The target was a PTS EIIB type-3 domain-containing protein from Coriobacteriaceae.

Target sequence: MKWMLCCFAGMTTSILGAKLEEEARGRGLDVEVKVFPIAEAESAMDGMQAILLGPHVKYMAEELAKTAGDIPIYIIPPQDFGMMNTKKIVDAVLEAIG

Starting nanobody, numbered sequentially along the chain: EVQLVESGGGLVQAGGSLRLSCAASGRTDILKVMGWFRQAPGKERTFVARINIRGGSTYYADSVKGRFTISRDNAKNTVYLQMNSLKPEDTAIYYCAAGPALSDDEDYGYWGQGTQVTVSS

Backbone model:
Amino acid sequence: MKWMLCCFAGMTTSILGAKLEEEARGRGLDVEVKVFPIAEAESAMDGMQAILLGPHVKYMAEELAKTAGDIPIYIIPPQDFGMMNTKKIVDAVLEAIG
Amino acid sequence: EVQLVESGGGLVQAGGSLRLSCAASGRTDILKVMGWFRQAPGKERTFVARINIRGGSTYYADSVKGRFTISRDNAKNTVYLQMNSLKPEDTAIYYCAAGPALSDDEDYGYWGQGTQVTVSS
Repeated sequence: MKWMLCCFAGMTTSILGAKLEEEARGRGLDVEVKVFPIAEAESAMDGMQAILLGPHVKYMAEELAKTAGDIPIYIIPPQDFGMMNTKKIVDAVLEAIG
Repeated sequence: EVQLVESGGGLVQAGGSLRLSCAASGRTDILKVMGWFRQAPGKERTFVARINIRGGSTYYADSVKGRFTISRDNAKNTVYLQMNSLKPEDTAIYYCAAGPALSDDEDYGYWGQGTQVTVSS
């Protein structure tokens, strides 16, 4: 599976992406987390199974939904983003995928 | 623009049941989640239940697990909340919510006007 992670650019986003992959792997899931700036999200979302939005870019959810088709979107809560609560984030993404 | 209209609220005796409905109209193609929140007088609005539109998975607040069931009509943009074994503490205005993304907060984007549920002892 491929998951898009969008936030403002920065090292925190890349670290979260790697930790999400590690949490998923620990559950036996083959997940690749692709990190993109929010400005590139619409052009890069093809082939993704989920779109994860950091709290600072949650305002883009409706616009992205117009082009995402069946791709689910999950907004990461600020507390879980800052604490890198990957267990809760992976649980929520799997719920969004269904 | 999405519009949400709740119905089905009312007065019921403790131990009774009610079924709430929420009909979505307008640009419903962007909706990924629908759910219910409730607000008792003088309290904060709290999560009750949600359903993922794509896969139909459900999630419930602990206070309503086993008593409430959220469901969706596949042919319509309508969700239901079946409320069984009602208690006086379930008394609240129940709000339908919907949005383009799954969120644990009140970041759904669209809200109904609310429907009153009153459970008498």

All structures and binding effects described here were predicted by computation, and none was measured.

Substituting asparagine 52 to aspartate and tyrosine 110 to glutamine in the binder was predicted to be highly unfavorable for binding. In the starting template, Asn52 in CDR2 hydrogen-bonded to the backbone of target Glu95 and Ala96, and Tyr110 in CDR3 to target Glu62. The mutant could not be placed reliably. A new negative charge near Glu95 and the loss of the tyrosine were both plausible causes.

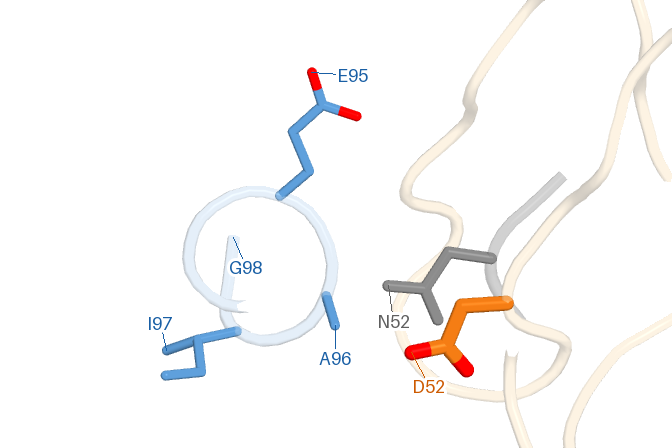
Asparagine 52 to aspartate near target Glu95 and Ala96, with the old side chain gray, the new one orange and target residues blue. Only one of the repeated predictions is pictured each time, with dashes for its possible hydrogen bonds; some don't hold up in repeat predictions, and the text doesn't count them.

With lysine 32 to asparagine, glycine 55 to phenylalanine, serine 57 to asparagine and alanine 101 to isoleucine, the modelled binder bound far less readily. Lys32 in CDR1 and Ser57 in CDR2 had hydrogen-bonded to the backbone of target Gly69 and Glu95, respectively. Gly55 had grazed target Gly98, and Ala101 in CDR3 had rested against target Ile73 and Ile75. No dependable complex emerged, possibly because the bulkier residues did not fit.

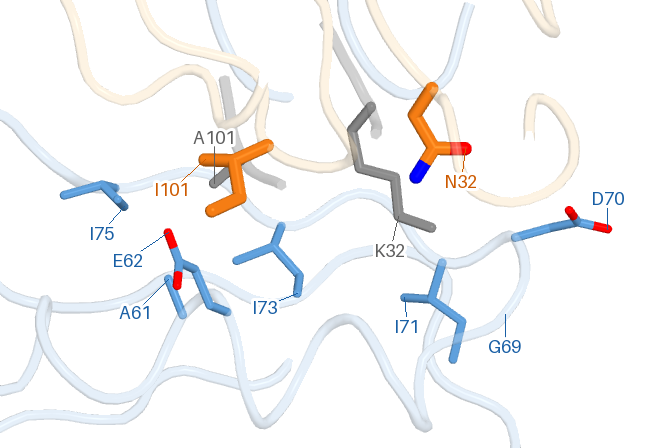
Alanine 101 to isoleucine and lysine 32 to asparagine, with target Gly69, Ile73 and Ile75.

Asparagine 52 to phenylalanine and leucine 102 to tyrosine had a neutral influence on predicted binding. Phe52 lay against target Glu95 and Ala96 without the former hydrogen bonds. Tyr102 kept the main-chain hydrogen bonds to target Ile73 and Ile75 and the contact with Tyr74, but exchanged Glu95 and Ala96 for Ala92. Binder Asp107 lost its salt bridge to target Lys58. The added aromatic surface may have offset these losses, and the template was retained.

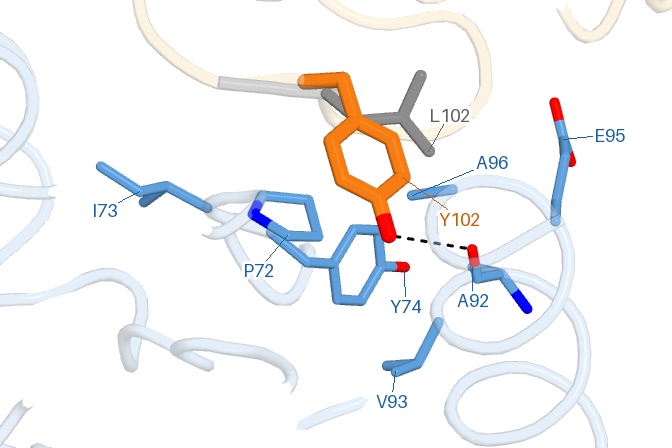
Leucine 102 to tyrosine, with target Ile73, Tyr74 and Ala92.

Under serine 57 to asparagine and aspartate 104 to serine, the computed interface became stronger, and this mutant became the template. Asn57 only brushed target Glu95 and Gly98. Ser104 in CDR3 gave up a hydrogen bond to target Tyr74 and a salt bridge to Lys88, but also removed a negative charge near Asp80. Binder Asp105 gained a salt bridge to target Lys58. With several contacts lost, the reason for the gain was unclear.

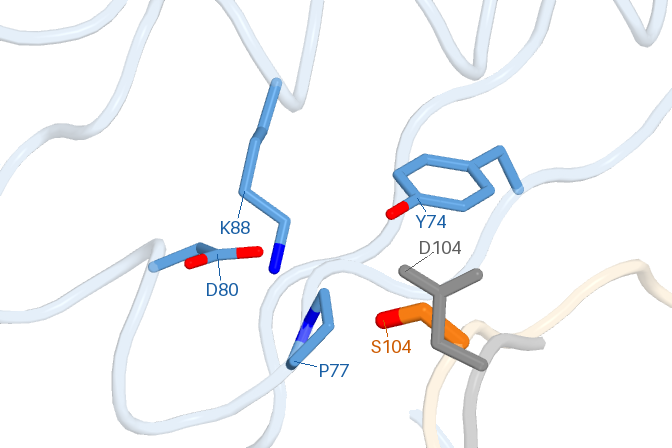
Aspartate 104 to serine, with target Tyr74, Pro77, Asp80 and Lys88.

For the mutant with arginine 54 to lysine and serine 103 to glycine, the predicted strength of binding grew, and both substitutions were carried forward. Lys54 in CDR2 lost the arginine's hydrogen bond to the backbone of target Asp70 and its close contact with Pro72. Gly103, like the serine, made only marginal contact. Binder Asp107 replaced Asp105 as the partner of target Lys58 and settled against Ile75, suggesting that glycine may have let CDR3 adjust.

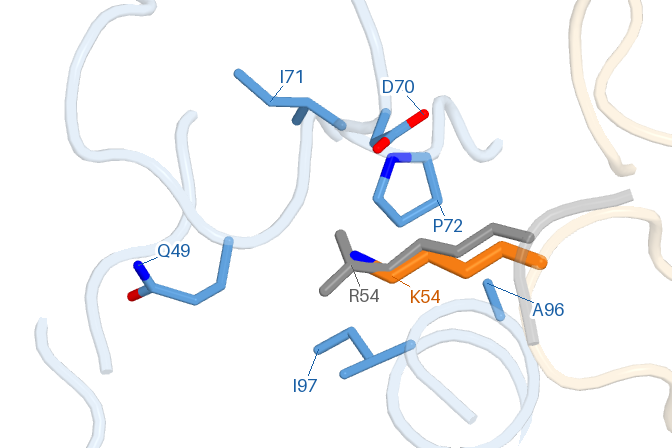
Arginine 54 to lysine, with target Asp70, Pro72 and Ala96.

Lysine 54 to arginine and serine 104 to asparagine probably left the modelled binder holding the target just as tightly. Arg54 recovered its contacts with target Asp70 and Pro72, and Asn104 sat more closely against target Pro77. These additions brought no evident benefit, so the template kept Lys54 and Ser104.

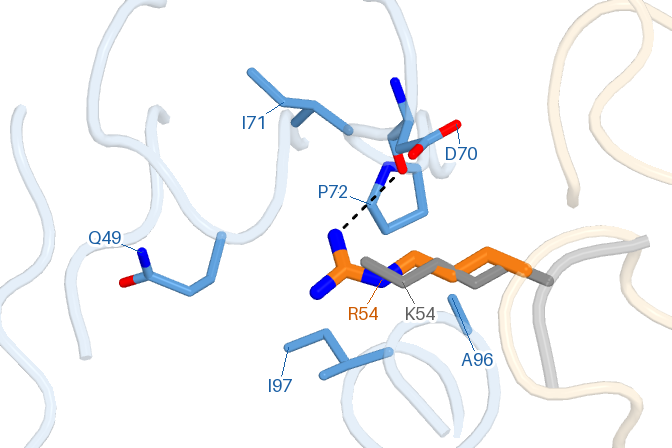
Lysine 54 to arginine, with target Asp70 and Pro72.

Asparagine 52 to glutamine together with glycine 103 to asparagine was computed to be unfavorable for binding. The longer Gln52 hydrogen-bonded to target Glu95, which Asn52 had only skimmed in this template, and Asn103 leaned on target Ile75. However, binder Asp107 lost both Ile75 and its salt bridge to target Lys58. The new side chain at 103 may have displaced it.

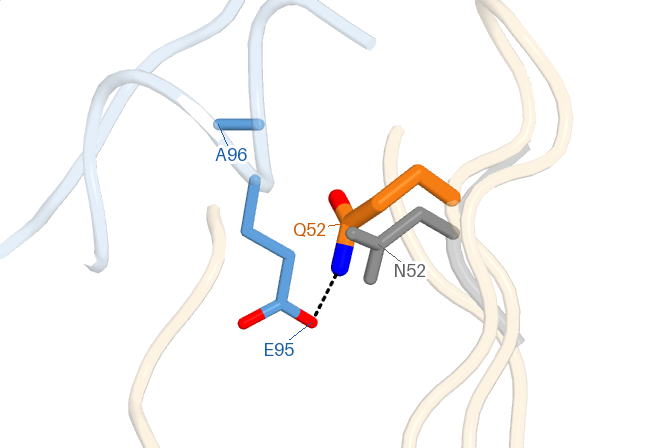
Asparagine 52 to glutamine, with target Glu95 and Ala96.

Given lysine 32 to leucine, lysine 54 to arginine, asparagine 57 to serine and glycine 103 to leucine, the binder was expected to bind much less readily. Its position on the target became uncertain. In the template, Lys32 and Asn57 hydrogen-bonded to the backbone of target Gly69 and Glu95, respectively. Arg54 and Ser57 had been tolerated before, which cast suspicion on the leucines: one could not form a side-chain hydrogen bond, and the other may have crowded target Ile75.

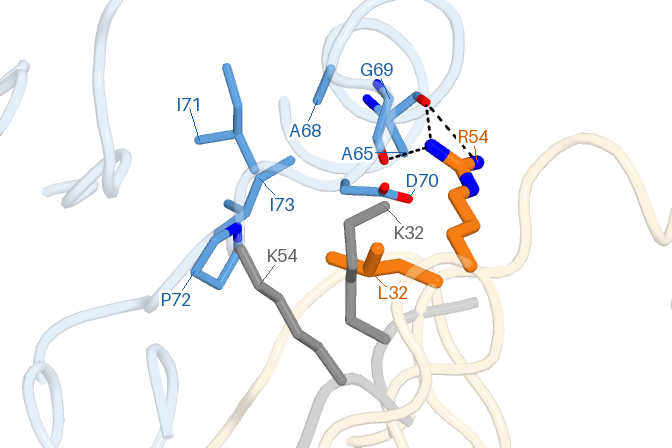
Lysine 32 to leucine and lysine 54 to arginine, with target Gly69, Asp70 and Pro72.

Alanine 101 to arginine and leucine 102 to tyrosine strongly disfavored binding in the prediction, which yielded no trustworthy arrangement. In the template, this stretch of CDR3 paired with the target strand at Ile73 and Ile75. Tyr102 had been accommodated in an earlier background, so the likelier cause was the long, charged Arg101 facing the hydrophobic isoleucines.

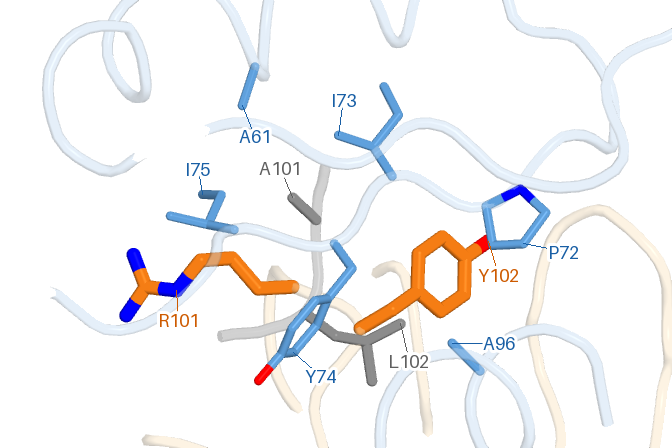
Leucine 102 to tyrosine and alanine 101 to arginine, with target Ile73, Tyr74 and Ile75.

Under asparagine 57 to histidine and alanine 101 to phenylalanine, the modelled interface became far weaker, and no binding mode was established. His57 replaced a hydrogen-bond donor to the backbone of target Glu95. Phe101 was chemically suited to target Ile73 and Ile75, but, like isoleucine and arginine before it, may have been too large.

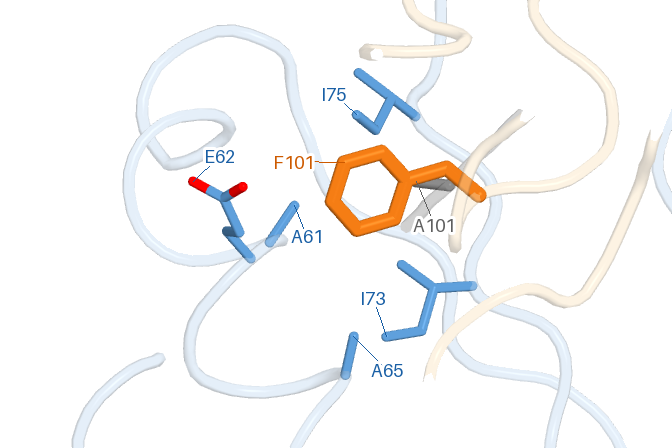
Alanine 101 to phenylalanine, with target Ala61, Ile73 and Ile75.

For the mutant with arginine 27 to tyrosine and alanine 101 to glycine, the computed strength of binding shrank. Tyr27 in CDR1 kept the contact with target Lys66 while removing a like-charge pairing. Gly101 lost target Ile75 and scarcely reached Ile73, although binder Leu102 gained contact with target Tyr74 and Glu95. The alanine methyl group appeared to fill a small space that glycine left empty.

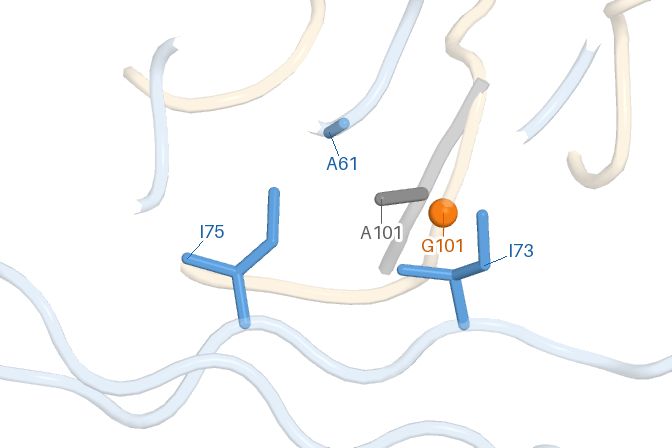
Alanine 101 to glycine, with target Ala61, Ile73 and Ile75.

Lysine 32 to glutamine and proline 100 to alanine probably left the modelled binder holding the target more tightly, and the mutant became the template. Gln32 exchanged the hydrogen bond to target Gly69 for bonds to the backbone of Ile71 and Ile73. An amide can both donate and accept, which suits an exposed strand edge. Ala100 in CDR3 kept contact with target Glu62 but lost Ala61, while binder Lys54 took over the bond to Gly69. The separate contributions were not resolved.

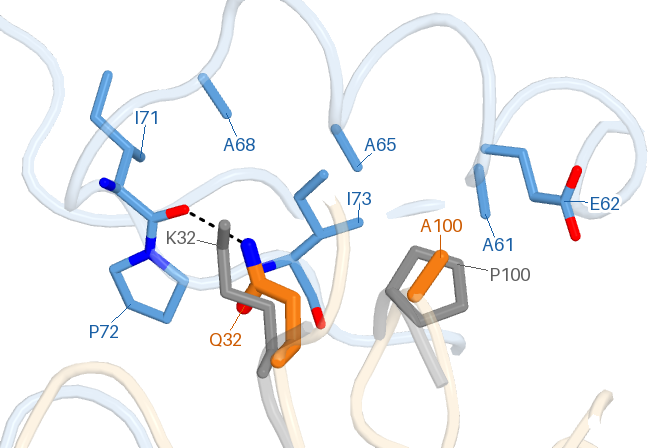
Lysine 32 to glutamine and proline 100 to alanine, with target Ala61, Glu62, Ile71 and Ile73.

Alanine 100 to leucine with tyrosine 110 to tryptophan was predicted to be very unfavorable for binding, and the mutant lacked a well-defined placement. Both original residues had contacted target Glu62. Leucine may have crowded that helix, and tryptophan lacked the hydroxyl suited to the glutamate.

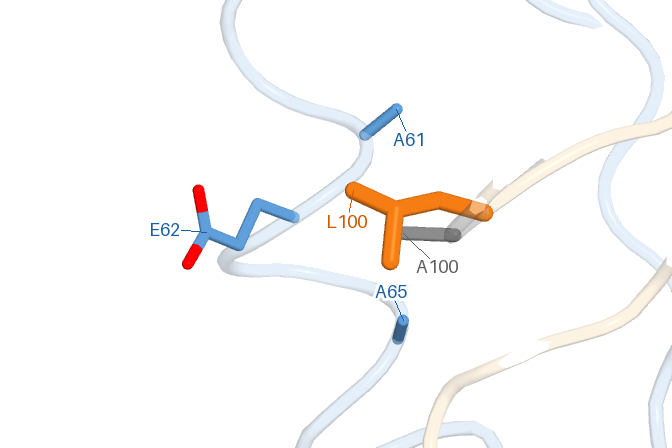
Alanine 100 to leucine, with target Ala61, Glu62 and Ala65.

Carrying asparagine 57 to arginine and tyrosine 59 to glycine, the binder was computed to bind as before. Arg57 replaced a backbone hydrogen bond with a salt bridge to target Glu95, while Gly59 in CDR2 lost the tyrosine's contact with the same residue. The effects may have cancelled, and the template was unchanged.

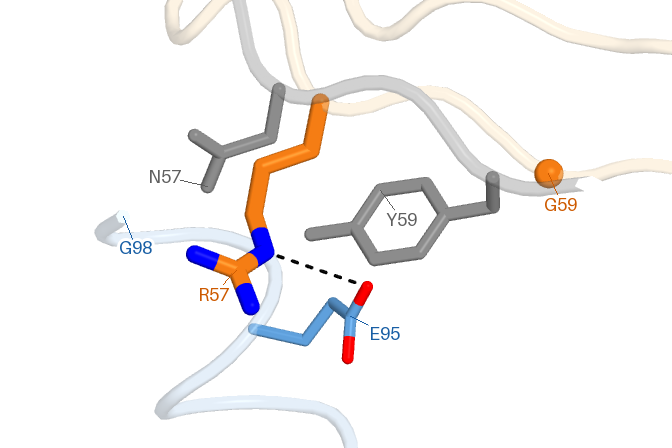
Asparagine 57 to arginine and tyrosine 59 to glycine, with target Glu95 and Gly98.

Glycine 55 to asparagine, serine 104 to aspartate, aspartate 107 to glutamate and tyrosine 108 to phenylalanine together favored binding in the prediction and entered the template. Asn55 added hydrogen bonds to the backbone of target Glu95 and Ala96, where a helix end could offer free carbonyls. Asp104 rested on target Pro77 without its earlier proximity to Asp80. Glu107 preserved the contacts with target Lys58 and Ile75, and binder Glu106 also paired with Lys58. Phe108, like the tyrosine, made no lasting contact. No single substitution could be credited.

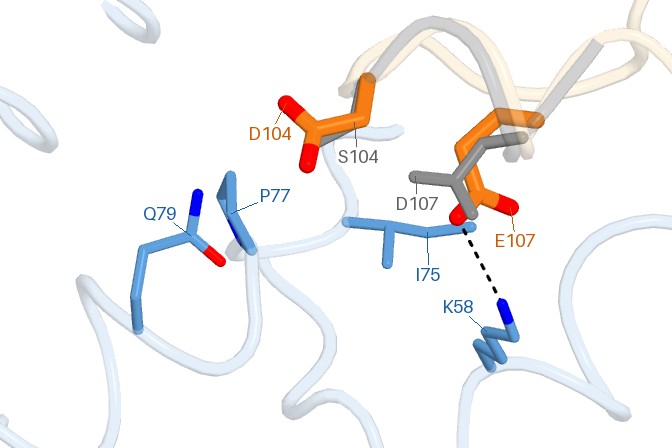
Aspartate 107 to glutamate and serine 104 to aspartate, with target Lys58, Ile75 and Pro77.

Under aspartate 104 to histidine and tyrosine 110 to leucine, the predicted interface became much weaker. His104 still touched target Pro77, but Leu110 lost the hydrogen bond to target Glu62. Binder Leu102 and Glu106 also parted from target Tyr74 and Lys58, respectively. Every mutant lacking Tyr110 had fared poorly, which implicated that residue, although it was never changed alone.

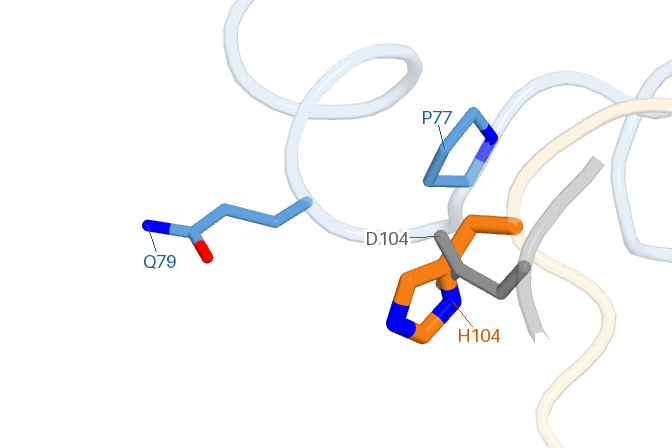
Aspartate 104 to histidine, with target Pro77 and Gln79.

The best design was the template obtained on adding Asn55, Asp104, Glu107 and Phe108, which also retained Gln32, Lys54, Asn57, Ala100 and Gly103. Its interface was modelled with confidence, and it was predicted to bind far better than the starting nanobody.

Final sequence: EVQLVESGGGLVQAGGSLRLSCAASGRTDILQVMGWFRQAPGKERTFVARINIKNGNTYYADSVKGRFTISRDNAKNTVYLQMNSLKPEDTAIYYCAAGAALGDDEEFGYWGQGTQVTVSS

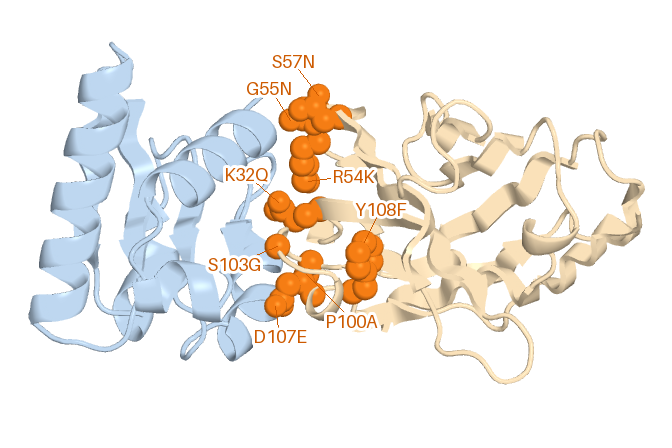
The whole final complex, with the target pale blue, the binder pale orange and side chains differing from the start as orange spheres.

Overall, the predictions favored a binder that paired the backbone of Leu102 with target Ile73 and Ile75, flanked by small residues: alanine at 100 and 101 and glycine at 103. Around this core, they favored glutamine at 32 for the backbone of target Ile71 and Ile73, hydrogen-bond donors at 55 and 57 for the helix end at target Glu95 and Ala96, acidic residues at 106 and 107 for target Lys58, and tyrosine at 110 for target Glu62. Binder position 54 accepted either lysine or arginine, and 104 accepted small polar or acidic residues. Because substitutions were always combined, these preferences remained inferences. The predictions argued against bulky side chains at binder positions 100, 101 and 103, glycine at 101, and any of the tested replacements of Tyr110.